# Side-chain choices for a nanobody against a YCII-related protein

A helical threonine on the target offers its backbone to two different loops of this nanobody. Around it lie further helical surface, a strand available for pairing, and a loop carrying histidine and aspartate. The target is a YCII-related domain-containing protein from Bacteroidota.

Target sequence: MKQYLITGYDHTDEGALKRRMDVRPHHLDGVHELLANNNYVMGGSILDDAGKMIGSVMVLQFETEEELEAWKKGEIYITAGVWETVDVKPFRVAVSVAM

Starting nanobody: EVQLVESGGGVVQPGGSLRLSCAASGFTFSDENMYWYRQAAGIERELIASISSYGFTFYVDSVKGRFTISRDNSENTMYLQMNSLRAEDTGLYYCAKRRVINTGNTIRTSRDPDVWGQGTLVTVSS

Computed backbone of the complex, before any changes:
């Protein structure tokens, strides 16, 4: 499978955290689906100095670029405007540990 | 000119049903994610449901199981089927679209929808 590093940064307005929290359960449902299909490697929230969520990092894997593009179109943090900017880079996990 | 026009609002008793339509023009409807928002009196517009260009749907908990979003790309129309309506569902219902720019390596999205309809009023009262 090809692996991708996905970095999403939230908008910076006062409502940004609320938009994330309002849809976060559905985002996590999507993560569970990715896990079930062997498409999820790891991920988490980017935090500011006060511990507030301000973005996300995900390492995903897909057999095809078509599957990656389909994920982009269905990801609630994209479609509901939680992330302002998303960077997508080819990636290779070198070392990982059980969490 | 990009336009969204809602229809199908009205007065209905609790437990009743309504079907809202959103007619779209001036853009390639089949490429766009589409959204329903609701605004009750004195409250900001709230996202209640969305449907992606690939048909992936999202609902907030307060409407999940009662509302169904769908789209007909051949008619450039999005729908919201509203069942088991409650007094709390009273408000203005807006369809909307959001700007998303995907260059392959970078995706940029707007915080708020860039195009709104004028809204259709739903009143649930006995």
């Amino acid at each position: 499978m090809k692996q991708y590093l996905i970095t999403g940064y939230d908008h910076t307005d006062e409502g940004a955290l609320k938009r994330r929290m309002d849809v976060r359960p559905h985002h996590l449902d999507g993560v569970h689906e990715l896990l079930a299909n062997n498409n999820y490697v790891m991920g988490g929230s980017i935090l500011d100095d006060a511990g507030k969520m301000i973005g996300s990092v995900m390492v995903l894997q897909f057999e095809t670029e078509e599957e990656l593009e389909a994920w982009k179109k269905g990801e609630i943090y994209i479609t509901a405007g939680v992330w302002e900017t998303v960077d997508v880079k080819p990636f290779r996990v070198a070392v990982s540990v059980a969490m | 000119e990009v336009q969204l026009v809602e229809s199908g609002g009205g007065v209905v008793q609790p437990g009743g049903s309504l079907r809202l339509s959103c007619a779209a023009s001036g853009f390639t409807f089949s490429d766009e994610n589409m959204y329903w928002y609701r605004q009750a009196a004195g409250i900001e517009r709230e996202l209640i449901a969305s449907i992606s260009s690939y048909g992936f749907t999202f609902y907030v908990d307060s409407v999940k199981g009662r509302f169904t979003i769908s789209r007909d790309n051949s008619e450039n129309t999005m729908y919201l089927q509203m069942n088991s309506l409650r007094a709390e569902d009273t408000g203005l219902y807006y369809c909307a679209k959001r700007r998303v720019i995907n260059t392959g390596n970078t995706i940029r999205t707007s915080r708020d929808p860039d195009v709104w309809g004028q809204g259709t009023l739903v009143t649930v009262s006995s």

The structures are models, and every effect on binding comes from a computed interface score rather than an experiment.

At the start, binder Y35 (CDR1) and R98 (CDR3) hydrogen-bond to the backbone of that threonine, T79. The CDR2 aromatics Y54, F56 and F58 rest on the target's helices. Further along CDR3, N105, I107 and T109 pair backbone to backbone with target V88, V86 and E84, while R111 reaches target H11, D13 and R19. Each variant is built on and compared with the baseline, the best design so far.

## Variant 1

N105→F + T106→A + I107→N + R111→T ranks far worse than the start. The complex cannot be modelled confidently, so only the old contacts offer clues. Binder I107 packs against target K72, I78 and V86, a role ill suited to polar asparagine, and threonine cannot replace R111's salt bridge to target D13.

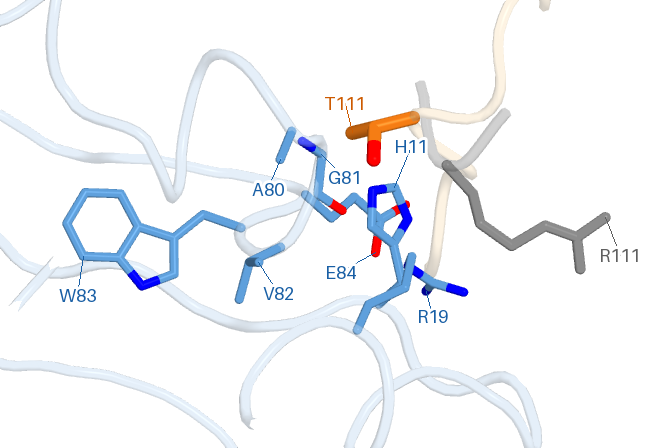
R111→T laid onto the earlier pose near target H11, R19 and G81, with the old side chain gray, the new one orange and target residues blue. In every panel, a dashed line is a polar contact in that particular model; the text follows the consensus of the predictions, so the two can differ.

## Variant 2

With V100→L + N102→E in CDR3, predicted binding is greatly improved, and both mutations enter the baseline. Binder 102 trades a hydrogen bond to target E69 for a salt bridge to K72, which plausibly outweighs repulsion from nearby E69. L100, like valine, only grazes target I78, though its share is not isolated. Binder T106 gains a hydrogen bond to target D87, while G104 and R108 lose theirs to K72 and T85.

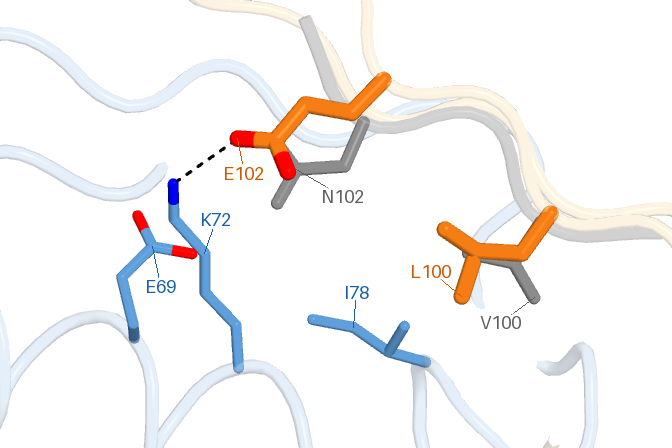
V100→L + N102→E beside target E69, K72 and I78.

## Variant 3

T109→W is predicted to be strongly deleterious. This CDR3 threonine fits against target I78 and hydrogen-bonds to the W83 backbone, with its own backbone held by target H11 and E84. Tryptophan leaves no reliable pose, probably because an indole is too large for so constrained a position.

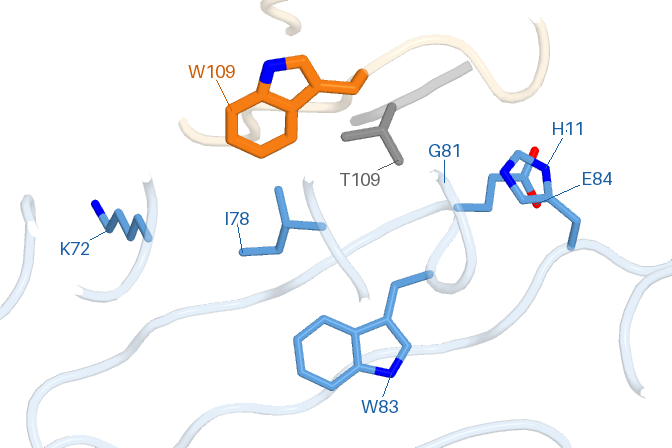
T109→W laid onto the earlier pose among target H11, I78, W83 and E84.

## Variant 4

S52→A is far inferior by the score. Either residue merely brushes target K73, although binder F56, further along CDR2, loses its packing on target G74. The hydroxyl may help shape the loop, but direct contacts do not explain so large a penalty.

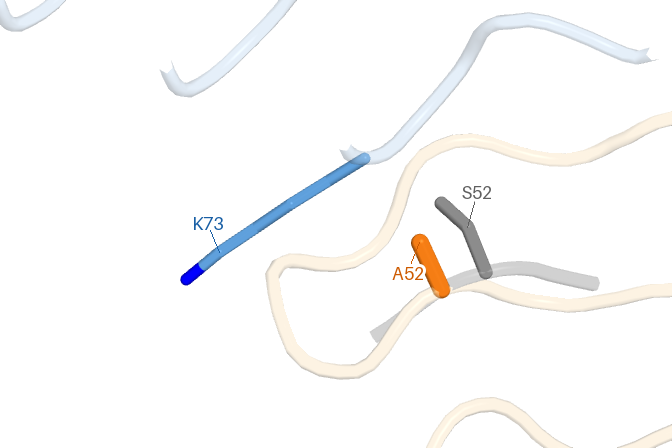
S52→A next to target K73.

## Variant 5

F56→L + R111→A reduces predicted binding. The F56 ring lies on target K73 and G74, whereas leucine only skims that helix. Alanine at 111 still contacts target H11 but gives up the D13 salt bridge and the packing on R19. Either loss could contribute.

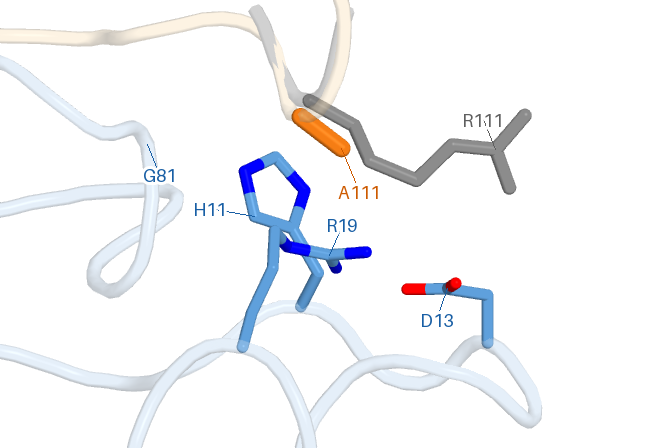
R111→A with target H11, D13 and R19.

## Variant 6

Y54→G + R98→L + N105→T + T109→I ranks far worse. Glycine removes the ring covering target A70 and K73, and leucine cannot make arginine's hydrogen bond to the target T79 backbone. These losses appear to outweigh new contacts from binder T105 to target D87 and K89, and new packing of binder I109 on target W83.

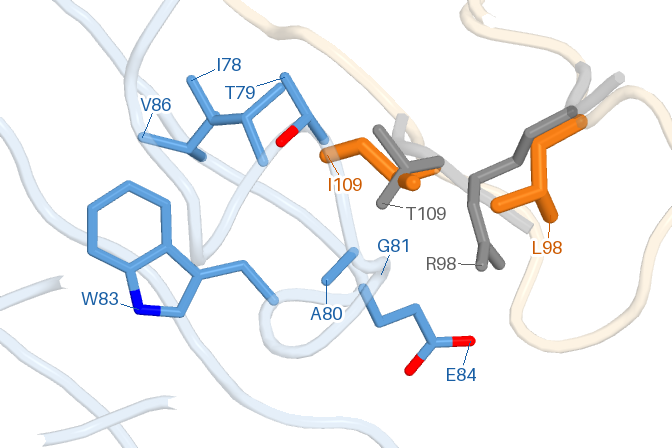
R98→L + T109→I around target I78, T79, A80 and W83.

## Variant 7

Predicted binding is sharply reduced by Y54→W + R98→I, and the nanobody's placement becomes uncertain. Isoleucine has no side-chain donor for the target T79 backbone, and tryptophan may fit poorly over target A70 and K73. The two effects cannot be separated.

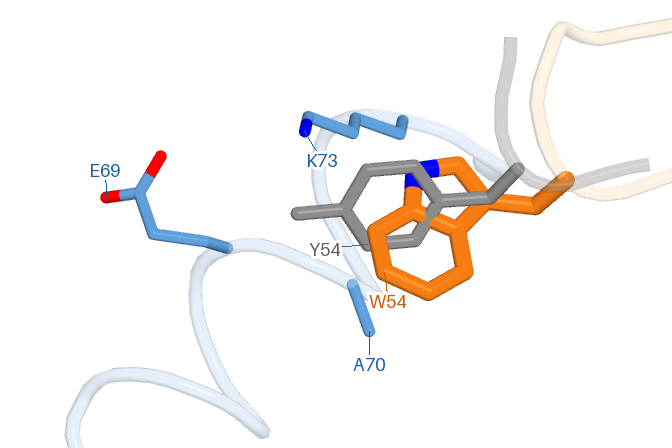
Y54→W beside target E69, A70 and K73.

## Variant 8

S53→Y in CDR2 ranks far worse. Yet tyrosine packs against target K73, which serine hardly reaches, and binder F56 and R98 gain interactions with target H26 and A80, respectively. The contacts leave this result unexplained, a reminder that adding them need not help.

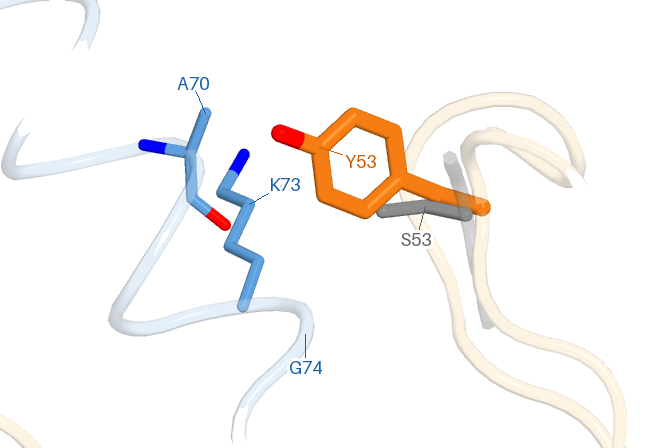
S53→Y near target A70, K73 and G74, with the old binder laid onto the new pose.

## Variant 9

Y54→F + F56→S + T57→N + R111→Y is inferior by the score. CDR2 seems to loosen: F54 keeps target K73 but loses A70, and neither S56 nor N57 holds a steady contact. Y111 still covers target H11, D13 and R19, but has no charge to pair with the aspartate.

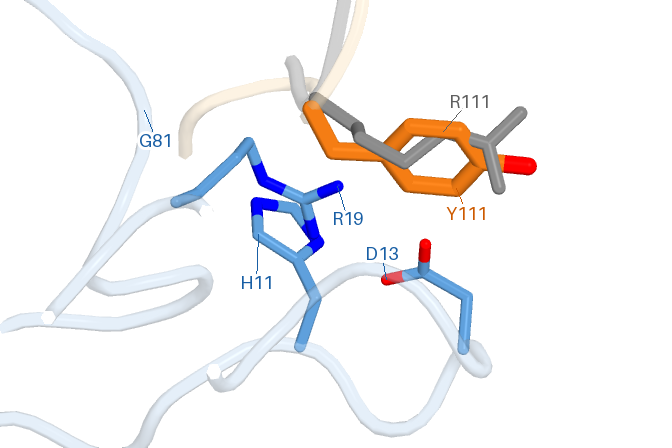
R111→Y against target H11, D13 and R19.

## Variant 10

The pair N33→D + S53→K is predicted to be highly deleterious. Binder 33, in CDR1, stays at the margin of target T79, and K53 finds no lasting partner. Binder Y54 exchanges packing on target A70 for a hydrogen bond to K73, and R111 loses its salt bridge to target D13, so the cost may be indirect.

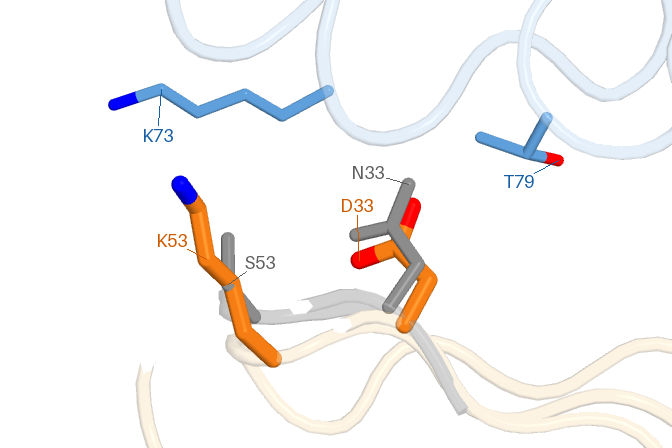
N33→D + S53→K with target K73 and T79.

## Variant 11

R98→Q alone greatly reduces predicted binding, and no dependable pose remains. In the baseline, this arginine hydrogen-bonds to the target T79 backbone and lies across A80 and G81. Glutamine can also donate hydrogen bonds, so arginine's reach or charge is probably what matters.

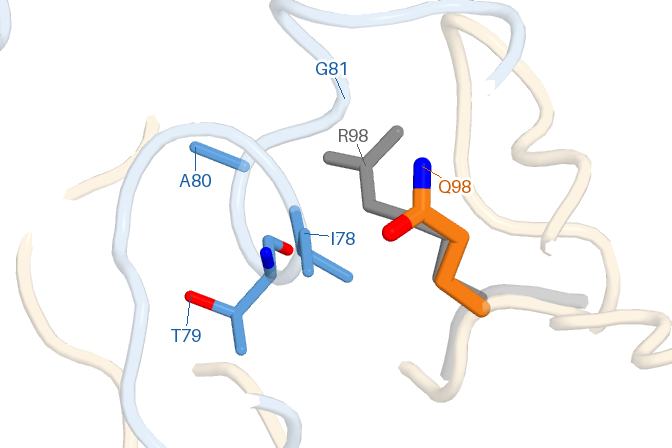
R98→Q near target T79, A80 and G81.

## Variant 12

T109→I ranks better and joins the baseline. The backbone hydrogen bonds to target H11 and E84 persist, as does packing on I78, while the hydroxyl's bond to target W83 gives way to packing against that residue. Isoleucine is β-branched like threonine and seems to add nonpolar contact without tryptophan's bulk, although binder I107 slips off target I78.

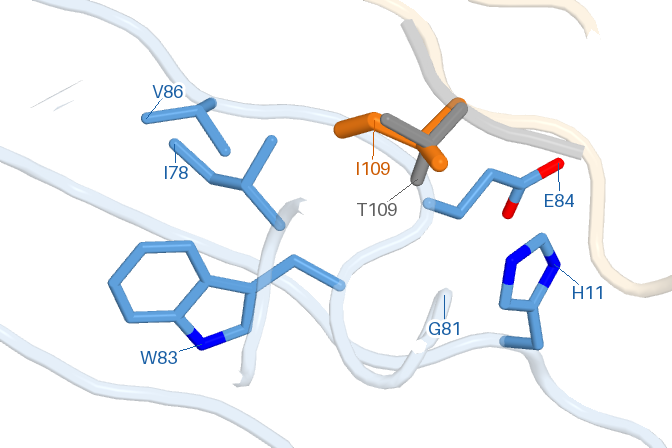
T109→I among target H11, I78, W83 and E84.

## Variant 13

By the score, Y54→F + F58→Y + R98→Y + S110→T is far inferior. There is no trustworthy model of the complex. Losing binder R98 may be enough, given variant 11, but the added hydroxyl at 58 could also disturb that ring's seat on target V23, H26 and I76.

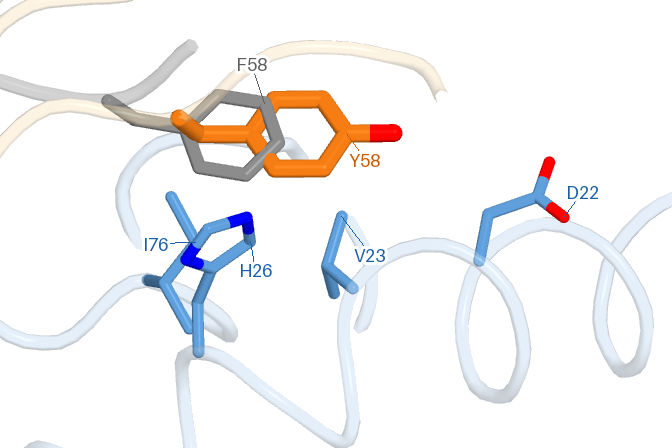
F58→Y beside target D22, V23, H26 and I76.

## Variant 14

On its own, R111→Y ranks far worse and leaves the pose uncertain. It removes the positive charge facing target D13, which suggests that the salt bridge is worth its proximity to target R19. The same tyrosine keeps a pose in variant 9, so the surrounding binder sequence seems to matter too.

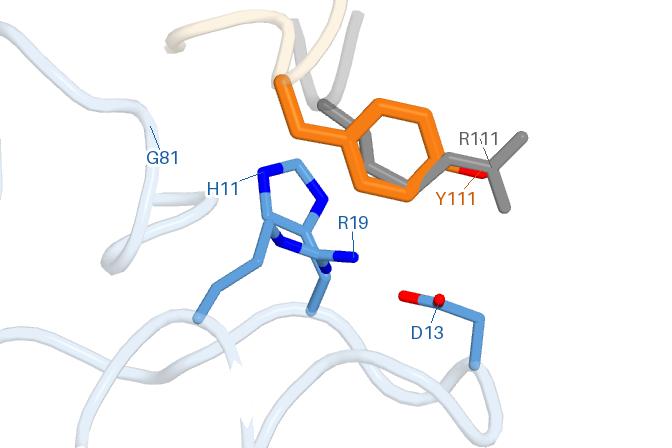
R111→Y near target H11, D13, R19 and G81.

## Variant 15

I101→T + N105→T + I109→T + S110→A improves predicted binding, and all four mutations are carried forward. T105 keeps the backbone pairing with target V88 and adds a hydrogen bond to D87 and packing on K89. The restored T109 bonds to the target I78 backbone and rests on G81, and binder I107 regains target I78. Binder 101 and 110 make little or no contact before or after. Fuller engagement of the strand is a plausible cause, but no single mutation can take the credit.

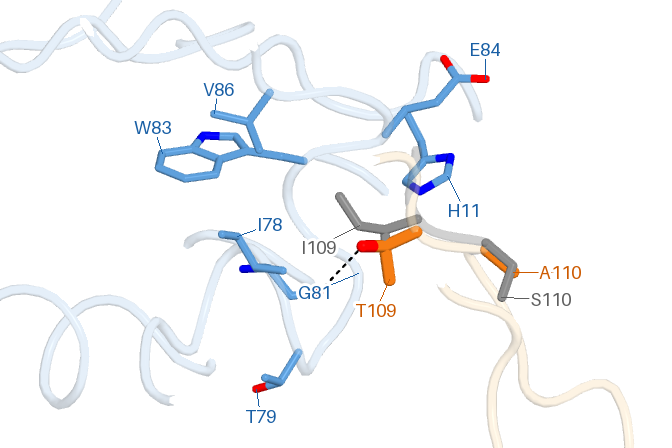
I109→T + S110→A with target H11, I78, G81 and E84.

## Variant 16

Y54→N + F58→I + T106→W + I107→W is predicted to be severely deleterious, and yields no convincing pose. CDR2 loses two rings that cover the target helices. In CDR3, bulky indoles replace the hydrogen-bond partner of target D87 and the isoleucine fitted against target K72, I78 and V86, possibly crowding the strand.

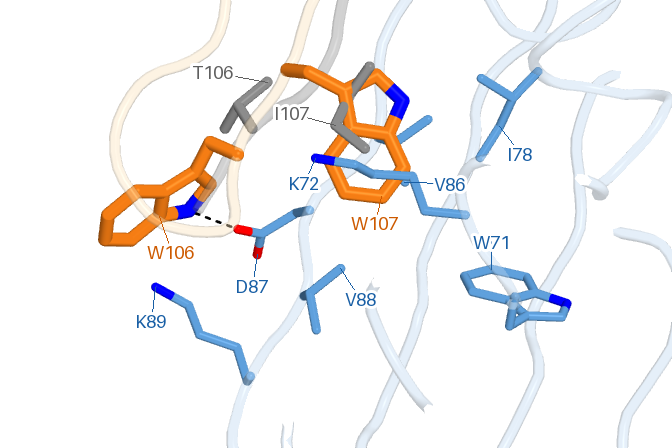
T106→W + I107→W along target K72, I78, V86 and D87.

## Variant 17

S52→K + T105→V + T106→R + T109→L ranks far worse, and the binder cannot be placed reliably. Each mutation removes a hydroxyl from a hydrogen-bonding residue: in this baseline S52 bonds to the target K73 backbone, T105 and T106 to target D87, and T109 to the target I78 backbone. Those losses, or the added bulk, may be responsible.

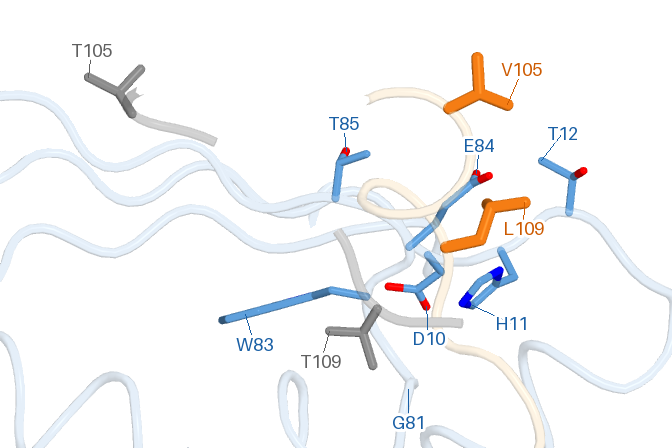
T105→V + T109→L laid onto the earlier pose, with target H11, W83, E84 and T85.

## Variant 18

With F56→E + T109→V, predicted binding is much reduced. F56 now spans target A70, K73 and G74, whereas glutamate scarcely meets G74. Valine preserves threonine's shape and backbone bonds but cannot make its hydrogen bond to target I78. Binder S52 and I107 also lose contacts. Since nonpolar isoleucine is accepted at 109, the lost ring is the likelier cause.

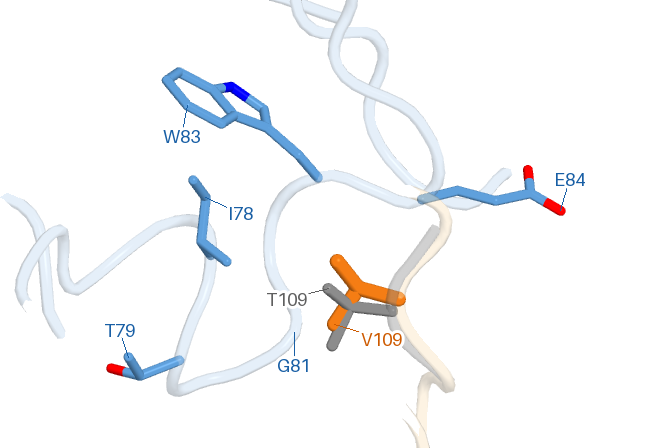
T109→V among target I78, G81, W83 and E84.

## Variant 19

F58→V + R111→E is far inferior by the score, with no well-defined pose. Valine is probably too small to span target V23, H26 and I76, and glutamate would face target D13 with a like charge, whatever attraction R19 offers.

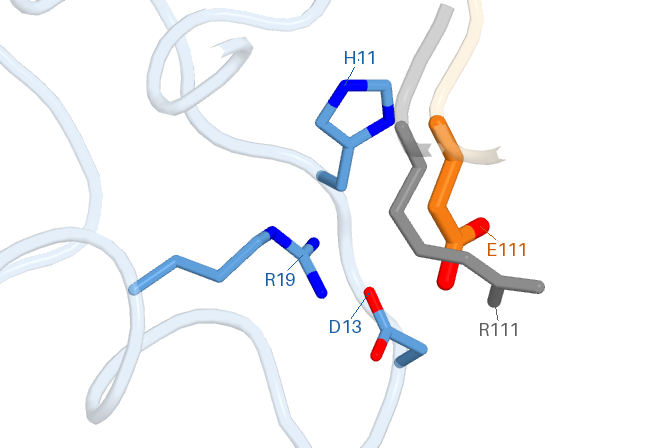
R111→E beside target H11, D13 and R19.

## The best design and what the target favors

Variant 15 is the best design overall. It ranks far better than the start, has a confidently predicted interface, and carries V100→L + I101→T + N102→E + N105→T + S110→A.

Final nanobody: EVQLVESGGGVVQPGGSLRLSCAASGFTFSDENMYWYRQAAGIERELIASISSYGFTFYVDSVKGRFTISRDNSENTMYLQMNSLRAEDTGLYYCAKRRLTETGTTIRTARDPDVWGQGTLVTVSS

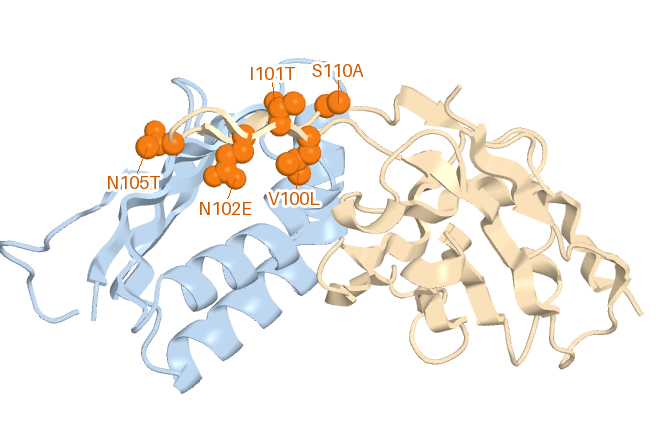
The final complex, with the target pale blue, the binder pale orange and side chains that differ from the start as orange spheres.

The predictions favor a CDR3 that pairs with the target strand from E84 to V88 and presents compact, β-branched side chains. The best design has threonines at 105 and 106 for target D87, and isoleucine at 107 for target K72, I78 and V86. Binder 109 accepts threonine or isoleucine, with isoleucine ahead in the only direct comparison.

Charge is favored where it has a partner: arginine at 98 for the target T79 backbone, alongside binder Y35, and arginine at 111 for target D13. Glutamate at 102, tested only together with leucine at 100, pairs with target K72. Over the helices, the predictions favor keeping the rings of binder Y54, F56 and F58, though that evidence comes from combined mutations, and the small serines at 52 and 53.

By these predictions, the changes to avoid are replacing either arginine, stripping rings from CDR2, enlarging binder 53, and forcing large aromatics into the strand-paired stretch of CDR3.